Scientist: What part of the target does the binder cover?

Colleague: A patch made mostly of loops, with a little helix and strand, on a Cu-Zn superoxide dismutase from Intramacronucleata. The binder is a 63-residue helical minibinder. Every structure and binding effect we discuss is predicted by computer, not measured.

Scientist: The target's sequence is: MADTAPIYAICILNPDGGSGVSGLVKLVQQGDQVTITATVNGLKTGLHGFHIHQFGNLTEGCKTAGPHFNPFQKTHGGPHDVERHVGDLGNIQAVEGQQAQFSIVDKLIKLDGANSVLGRSFVVHADEDDLGKGGHDDSKTTGHAGARLACGTIGLSGPF

The starting binder is: GSMSELERLEQLQLDIMKNPNYVDPDELPEKKDVDKEKYNALYQQMMQYSQQYDEARRRLLAS

In silico complex, binder last:
Amino acid sequence: MADTAPIYAICILNPDGGSGVSGLVKLVQQGDQVTITATVNGLKTGLHGFHIHQFGNLTEGCKTAGPHFNPFQKTHGGPHDVERHVGDLGNIQAVEGQQAQFSIVDKLIKLDGANSVLGRSFVVHADEDDLGKGGHDDSKTTGHAGARLACGTIGLSGPF
Amino acid sequence: GSMSELERLEQLQLDIMKNPNYVDPDELPEKKDVDKEKYNALYQQMMQYSQQYDEARRRLLAS
């Protein structure tokens, strides 16, 4: 099966509400998967929810990004669960004072077609995403991941 | 047309975000003075508009 030409996207994460959290997210679609590579600064030690939200509208900070991107009307889960939002990318592991660097490979997000994530947003959260399993009232909706610390609109990019 | 529908659905979501009984769902566990019944109604309406928005967008892109 011949590979299609790659699609490149990029997102600059800017802090919300003076959080001090910032970063850069790069995405490459090749074939049936998207590889995300990212660096995030300013996070406290621990796990931090990391999601794609519906809108790239950041006119009122991360709040106007809307809910998790969920075109298939699922409940919240982790990235390896069958039951998940398309935007459910799990957690960033961080150590305070160090830049978090990580990579994710995902087959559910797309950079083309009707459910493309181009023009939507990444959001980094204050707390650990419980992946839908924490038993809180909001585990199956938000993952109990807490406040939105940084976000950015996902834009089309040339090759990198 | 279809663009007008998308604009309307986004504006309805933004209007909910301005409602004093609505809080960011990610902040809800820490808020103490939220009328839960009014919040839940607005949250459900927000989810309906979000779903309708994505459905309308998918229909536009598929045609």

How do they fit together?

Colleague: The binder's first helix lies against target Phe55 and Thr64. Its short second helix and the preceding loop approach target Arg148 and His144, while its third helix runs past target Gln54, Pro67, Gln73, Ala114 and Arg120. Each mutant is built on the working design, the best so far, and compared with it.

Scientist: What happens with Gln13→Leu and Arg58→Val in the binder?

Colleague: The mutant ranks lower and has no reliable pose. Gln13 rests on target Phe55, while Arg58 hydrogen-bonds to the backbone of target Pro71 and touches Ala114. Valine cannot make that side-chain bond and is less suited to a helix, but either change could be responsible.

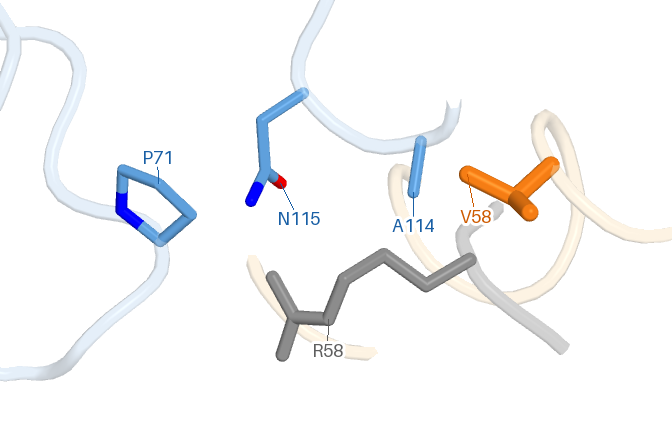
Arg58→Val near target Pro71, Ala114 and Asn115, with the old side chain gray, the new one orange and target residues blue. Here and below, any dashes link polar atoms that lie close in one sampled model; the discussion ignores those that don't recur across predictions.

Scientist: And Lys18→Arg with Arg59→Glu?

Colleague: Predicted affinity rises, and both enter the working design. Lys18 has no lasting target contact, whereas Arg18 forms a salt bridge with target Glu60, perhaps through its longer reach. Binder Met17 and Asp26 also gain packing on target Lys63 and Arg148, respectively. Position 59 makes no stable contact either way, so the bridge is the likelier cause, though it isn't isolated.

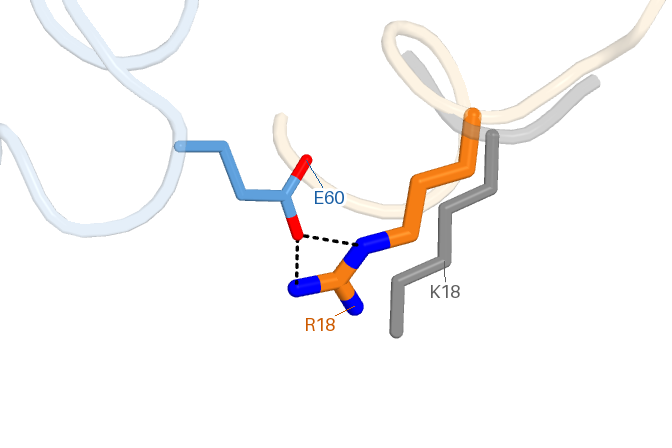
Lys18→Arg beside target Glu60.

Scientist: What about Glu10→Arg?

Colleague: It is predicted to diminish binding sharply. Glu10, in the first helix, lies against target Phe55 and hydrogen-bonds to Asn57. Arginine is longer and oppositely charged, which may upset that arrangement, but the mutant has no dependable pose to inspect.

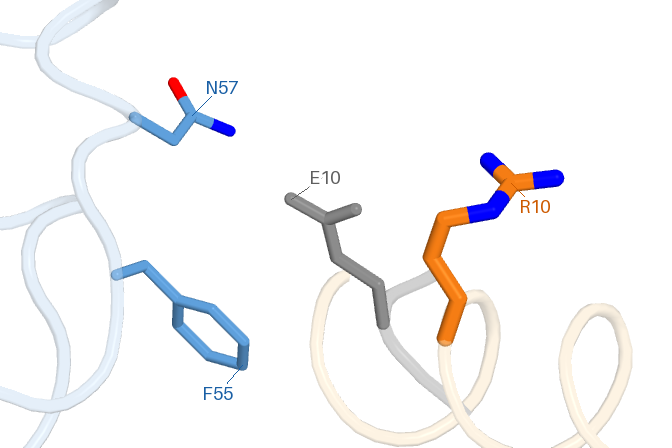
Glu10→Arg beside target Phe55 and Asn57.

Scientist: Suppose Tyr43→Leu and Tyr53→Leu come together.

Colleague: That ranks far lower, with the placement uncertain. These third-helix tyrosines contact target Thr141 and Phe55, respectively. Leucine stays hydrophobic but lacks the broad ring, so it may cover those residues less well. The two effects can't be separated.

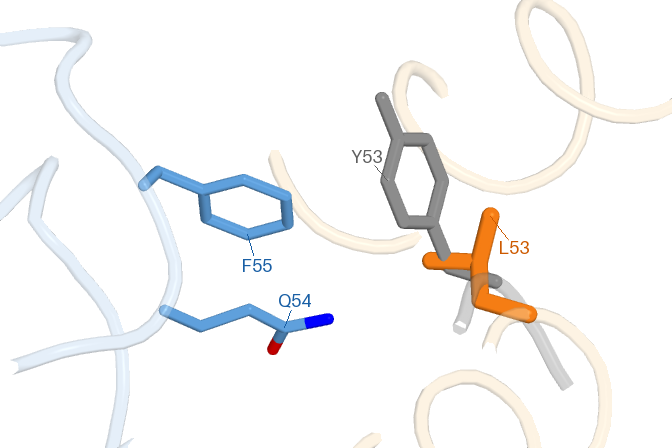
Tyr53→Leu near target Gln54 and Phe55.

Scientist: How does Ser50→Thr fare?

Colleague: The predicted effect is strongly negative, and no convincing complex emerges. Ser50, in the third helix, hydrogen-bonds to target Gln54, with backbone as well as side-chain bonding involved. Threonine keeps the hydroxyl, so I suspect its extra methyl crowds the site or turns the hydroxyl away.

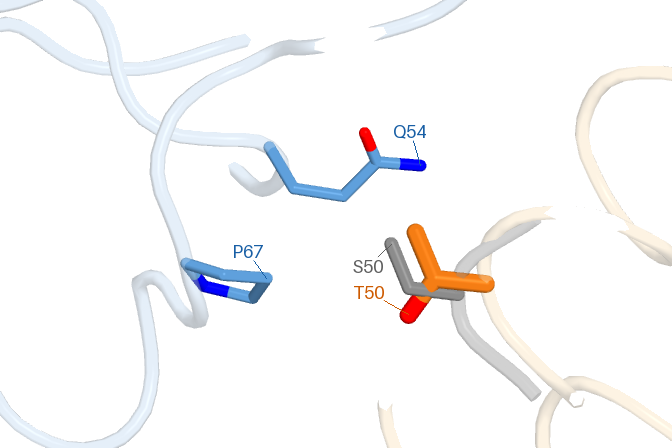
Ser50→Thr near target Gln54 and Pro67.

Scientist: And Glu10→Gln with Arg18→Lys?

Colleague: Predicted affinity falls steeply, with no trustworthy pose. One change removes the charge beside target Phe55 and Asn57; the other restores the lysine that made no bridge to target Glu60. This pair alone can't tell us which matters more.

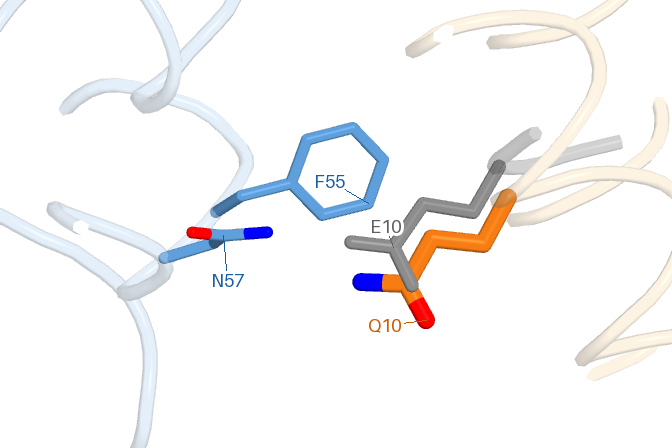
Glu10→Gln beside target Phe55 and Asn57.

Scientist: What do Met47→Trp and Glu55→Asn do?

Colleague: The mutant ranks much lower, and its position on the target is unresolved. In the third helix, Met47 sits against target Pro67 and Glu55 hydrogen-bonds to target Gln73. A rigid tryptophan may not fit where flexible methionine does, and asparagine may be too short for the bond. Either could account for it.

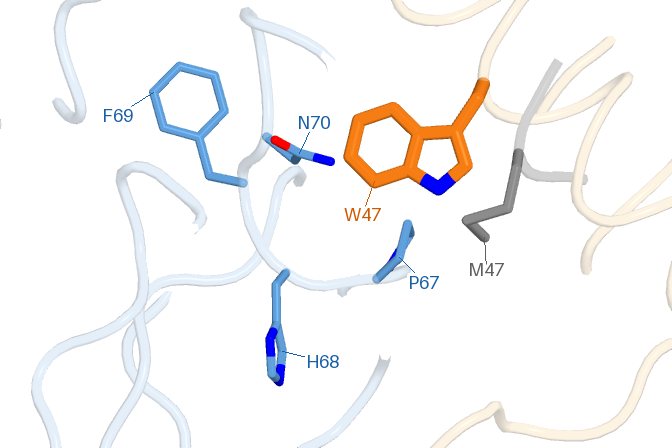
Met47→Trp near target Pro67, His68, Phe69 and Asn70.

Scientist: What about Gln13→Glu?

Colleague: It is predicted to diminish binding greatly, leaving no reliable pose. The shape hardly changes, but a negative charge replaces the neutral amide against target Phe55. Shielding that charge from water beside an aromatic ring is plausibly costly.

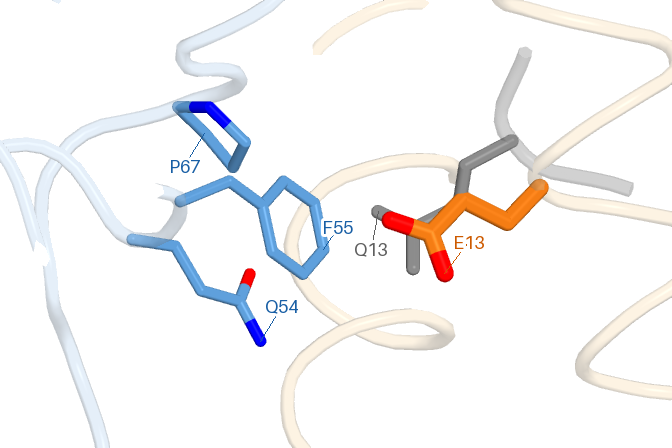
Gln13→Glu near target Gln54, Phe55 and Pro67.

Scientist: And Met17→Tyr with Asp24→Ala?

Colleague: The predicted effect is heavily negative, and the docking becomes uncertain. Met17 nestles against target Lys63 and Thr64, with a backbone hydrogen bond to Lys63; tyrosine may be too bulky there. Asp24, in a binder loop, forms a salt bridge with target Arg148 that alanine cannot. Neither can be singled out.

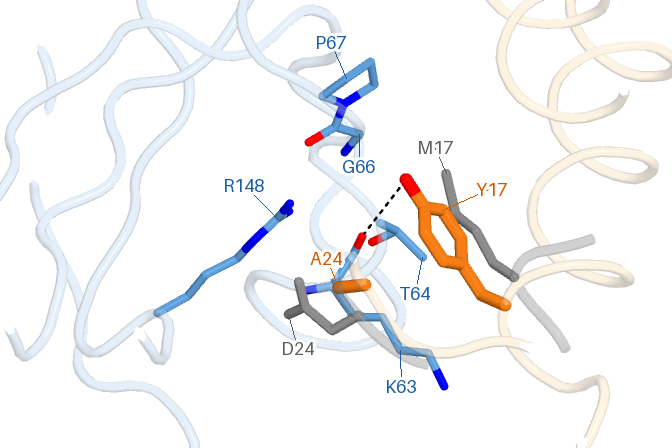
Met17→Tyr and Asp24→Ala, with target Lys63, Thr64, Gly66, Pro67 and Arg148.

Scientist: What does Glu10→Gln do alone?

Colleague: It ranks far lower, again without a dependable pose, so this change is damaging even with Arg18 intact. Glutamine could still hydrogen-bond to target Asn57 and touch Phe55. The lost charge may matter in this design, but the contacts don't settle it.

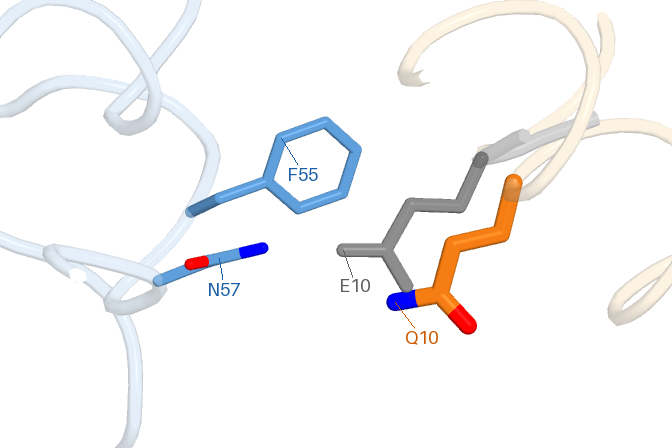
Glu10→Gln with target Phe55 and Asn57.

Scientist: How about Asp26→Arg with Tyr43→Leu?

Colleague: Predicted affinity falls a long way, and no clear binding mode remains. Asp26, in the second helix, touches target His125 and Thr142 and forms a salt bridge with Arg148. Arginine would swap that attraction for repulsion. However, the ring against target Thr141 goes too, and Tyr43→Leu also appears in another much lower-ranked pair.

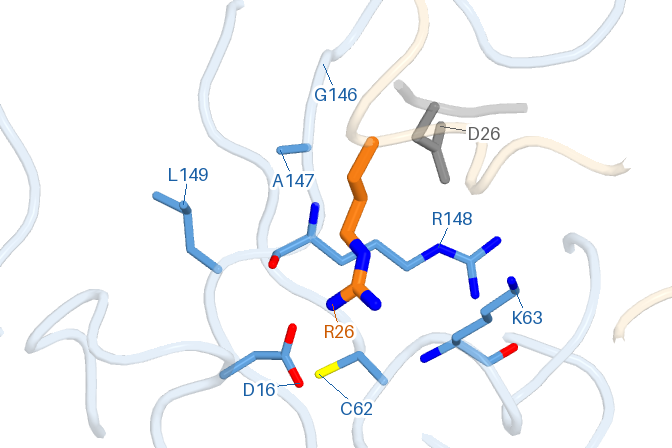
Asp26→Arg, laid onto the earlier design's pose, near target Gly146, Ala147, Arg148 and Leu149.

Scientist: What happens with binder Asp54→Glu?

Colleague: It is predicted to boost binding substantially and joins the working design. In the third helix, the aspartate already hydrogen-bonds to target Gln54 and forms a salt bridge with Arg120. Glutamate keeps both and adds packing against target Gln54 and Phe69, although binder Asp26 loses its packing on target Arg148. The extra methylene seems to fill space while keeping the charge within reach of its partners.

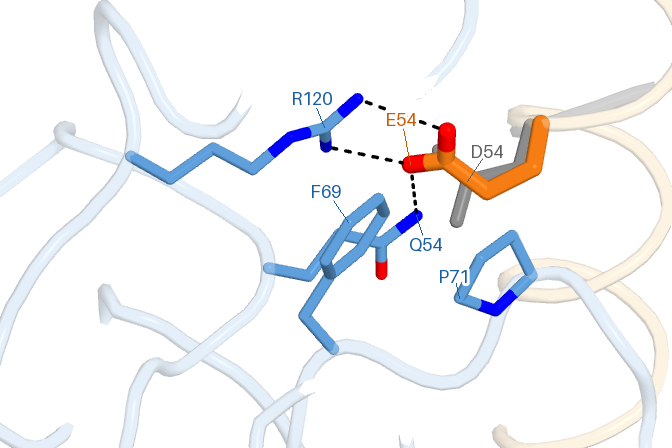
Asp54→Glu among target Gln54, Phe69, Pro71 and Arg120.

Scientist: And Pro25→Ile with Glu54→Ala?

Colleague: That ranks far lower and has no credible pose. Alanine can supply neither the bridge to target Arg120 nor the hydrogen bond to target Gln54, which makes it my main suspect. Pro25 only grazes target Asp138 and Thr142, but it may shape the second helix, so its replacement could contribute.

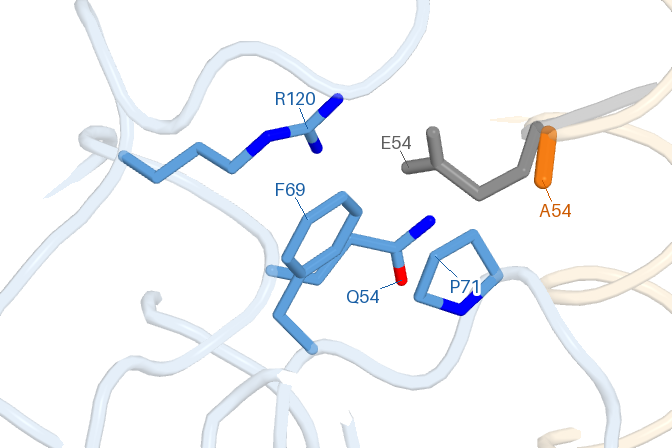
Glu54→Ala, laid onto the earlier design's pose, among target Gln54, Phe69, Pro71 and Arg120.

Scientist: What about Arg58→Pro?

Colleague: Predicted affinity falls. Both residues touch target Ala114, so the contacts don't explain it. Proline lacks a backbone amide hydrogen and may strain the third helix. Like the earlier valine, it also gives up a long, helix-friendly side chain.

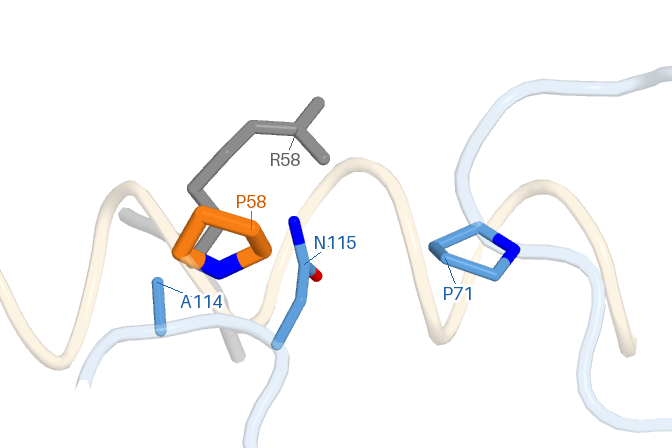
Arg58→Pro near target Pro71, Ala114 and Asn115.

Scientist: And Glu10→Arg with Arg18→Gln?

Colleague: The predicted effect is negative. Arg10 stays against target Phe55 but hydrogen-bonds to the Thr64 backbone instead of Asn57, and Gln18 loses the bridge to target Glu60. Binder Leu14 leaves target Thr64, while binder Asp26 and Tyr43 gain packing on target Arg148 and Thr141. Arg10 has a pose this time, perhaps because Glu54 steadies the complex, but the blame can't be divided between the changes.

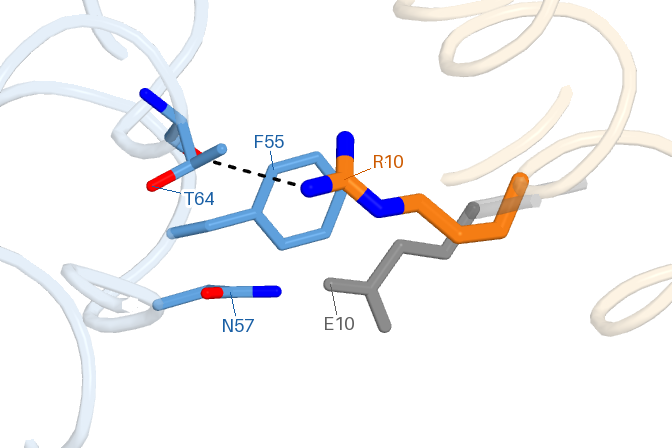
Glu10→Arg near target Phe55, Asn57 and Thr64.

Scientist: How do Glu30→Arg and Leu61→Val fare?

Colleague: The mutant ranks higher, and both are carried into the working design. Glu30, in the second helix, sits close to the like-charged target Asp127. Arg30 removes that pairing while merely brushing target Asp127, Gly146 and Ala147. Near the third helix's end, Val61 contacts target Ala114 just as leucine does. Relief of repulsion is a reasonable inference, though valine may contribute.

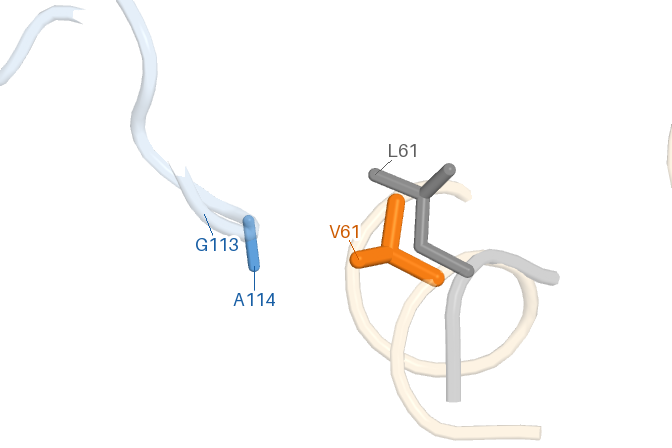
Leu61→Val beside target Gly113 and Ala114.

Scientist: What does Glu10→Ala do?

Colleague: Predicted affinity is about unchanged, so Glu10 stays. Alanine loses the bond to target Asn57 and only skims Phe55. Binder Gln13 gains a hydrogen bond to target Gln54, and Met17 reaches target Gly66. Meanwhile, binder Leu14 leaves target Thr64, and target Gln54 loses its backbone bond with Ser50 and its packing with Glu54. These shifts may cancel out. Neither Glu10's charge nor its hydrogen bond looks essential here; the glutamine and arginine results come from earlier designs and may depend on that context.

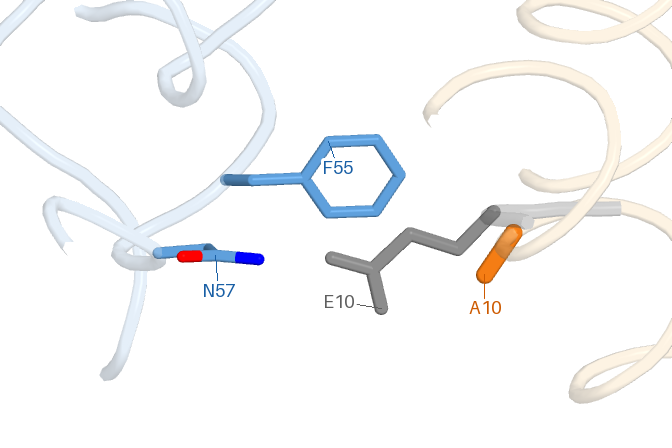
Glu10→Ala beside target Phe55 and Asn57.

Scientist: And Asp33→Gly?

Colleague: The predicted effect is essentially neutral, and the change isn't kept. This binder loop position has no lasting target contact with either residue, and loops often accommodate glycine.

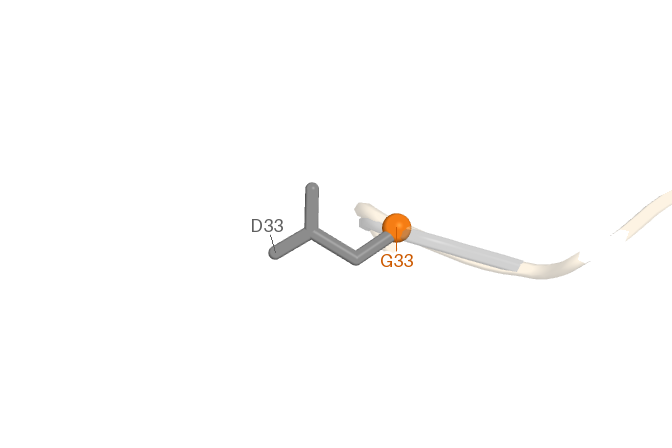
Asp33→Gly, with no target residue close enough to be drawn.

Scientist: What about Glu37→Lys with Gln51→Arg?

Colleague: It ranks about level, so the working design stands. Both are in the third helix. Position 37 makes no stable target contact with either charge, and Arg51 lies against target Gln73 as glutamine does, with no new bond.

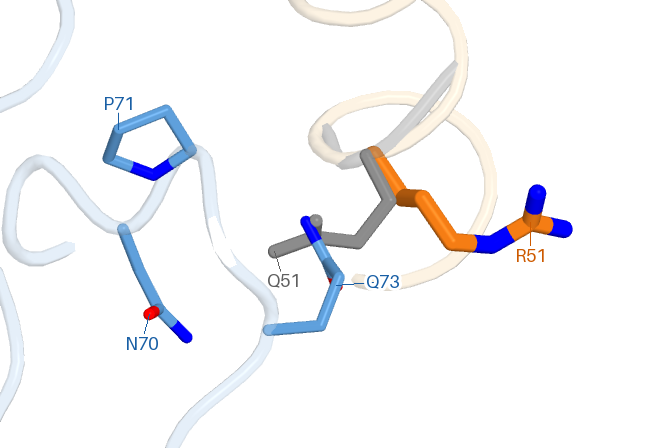
Gln51→Arg near target Asn70, Pro71 and Gln73.

Scientist: Which design comes out best overall?

Colleague: The one carrying Lys18→Arg, Glu30→Arg, Asp54→Glu, Arg59→Glu and Leu61→Val. It ranks far higher than the start, and its interface is predicted with confidence.

Its sequence is: GSMSELERLEQLQLDIMRNPNYVDPDELPRKKDVDKEKYNALYQQMMQYSQQYEEARRELVAS

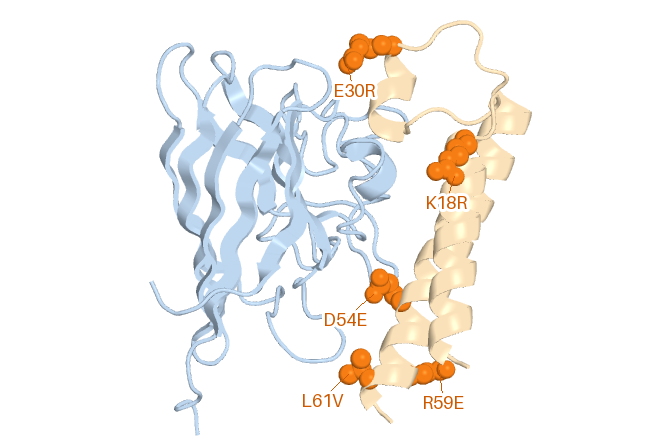
The final complex, with the target pale blue, the binder pale orange and side chains that differ from the start as orange spheres.

Scientist: So what does this target want from a binder?

Colleague: The predictions most clearly favor glutamate at binder position 54, long enough to lie against target Phe69 while bonding to Gln54 and Arg120. They also favor a small serine at binder 50 beside target Gln54, neutral glutamine at binder 13 against target Phe55, and arginine at binder 58 near target Pro71 and Ala114.

Support from paired changes is less certain. It points to matching charges: binder Arg18 for target Glu60, binder Asp24 and Asp26 for target Arg148, and no acid at binder 30 near target Asp127. It also suggests keeping the binder's Met17 against target Lys63 and Thr64, Met47 against Pro67, and Tyr53 against Phe55, along with binder Tyr43.

Within the binder, the predictions argue against threonine at 50, glutamate at 13 and proline at 58. Position 10 tolerates alanine in the best design, but glutamine and arginine rank poorly in earlier ones. Even a near-identical side chain can shift predicted binding greatly on this surface, so length and charge need choosing position by position.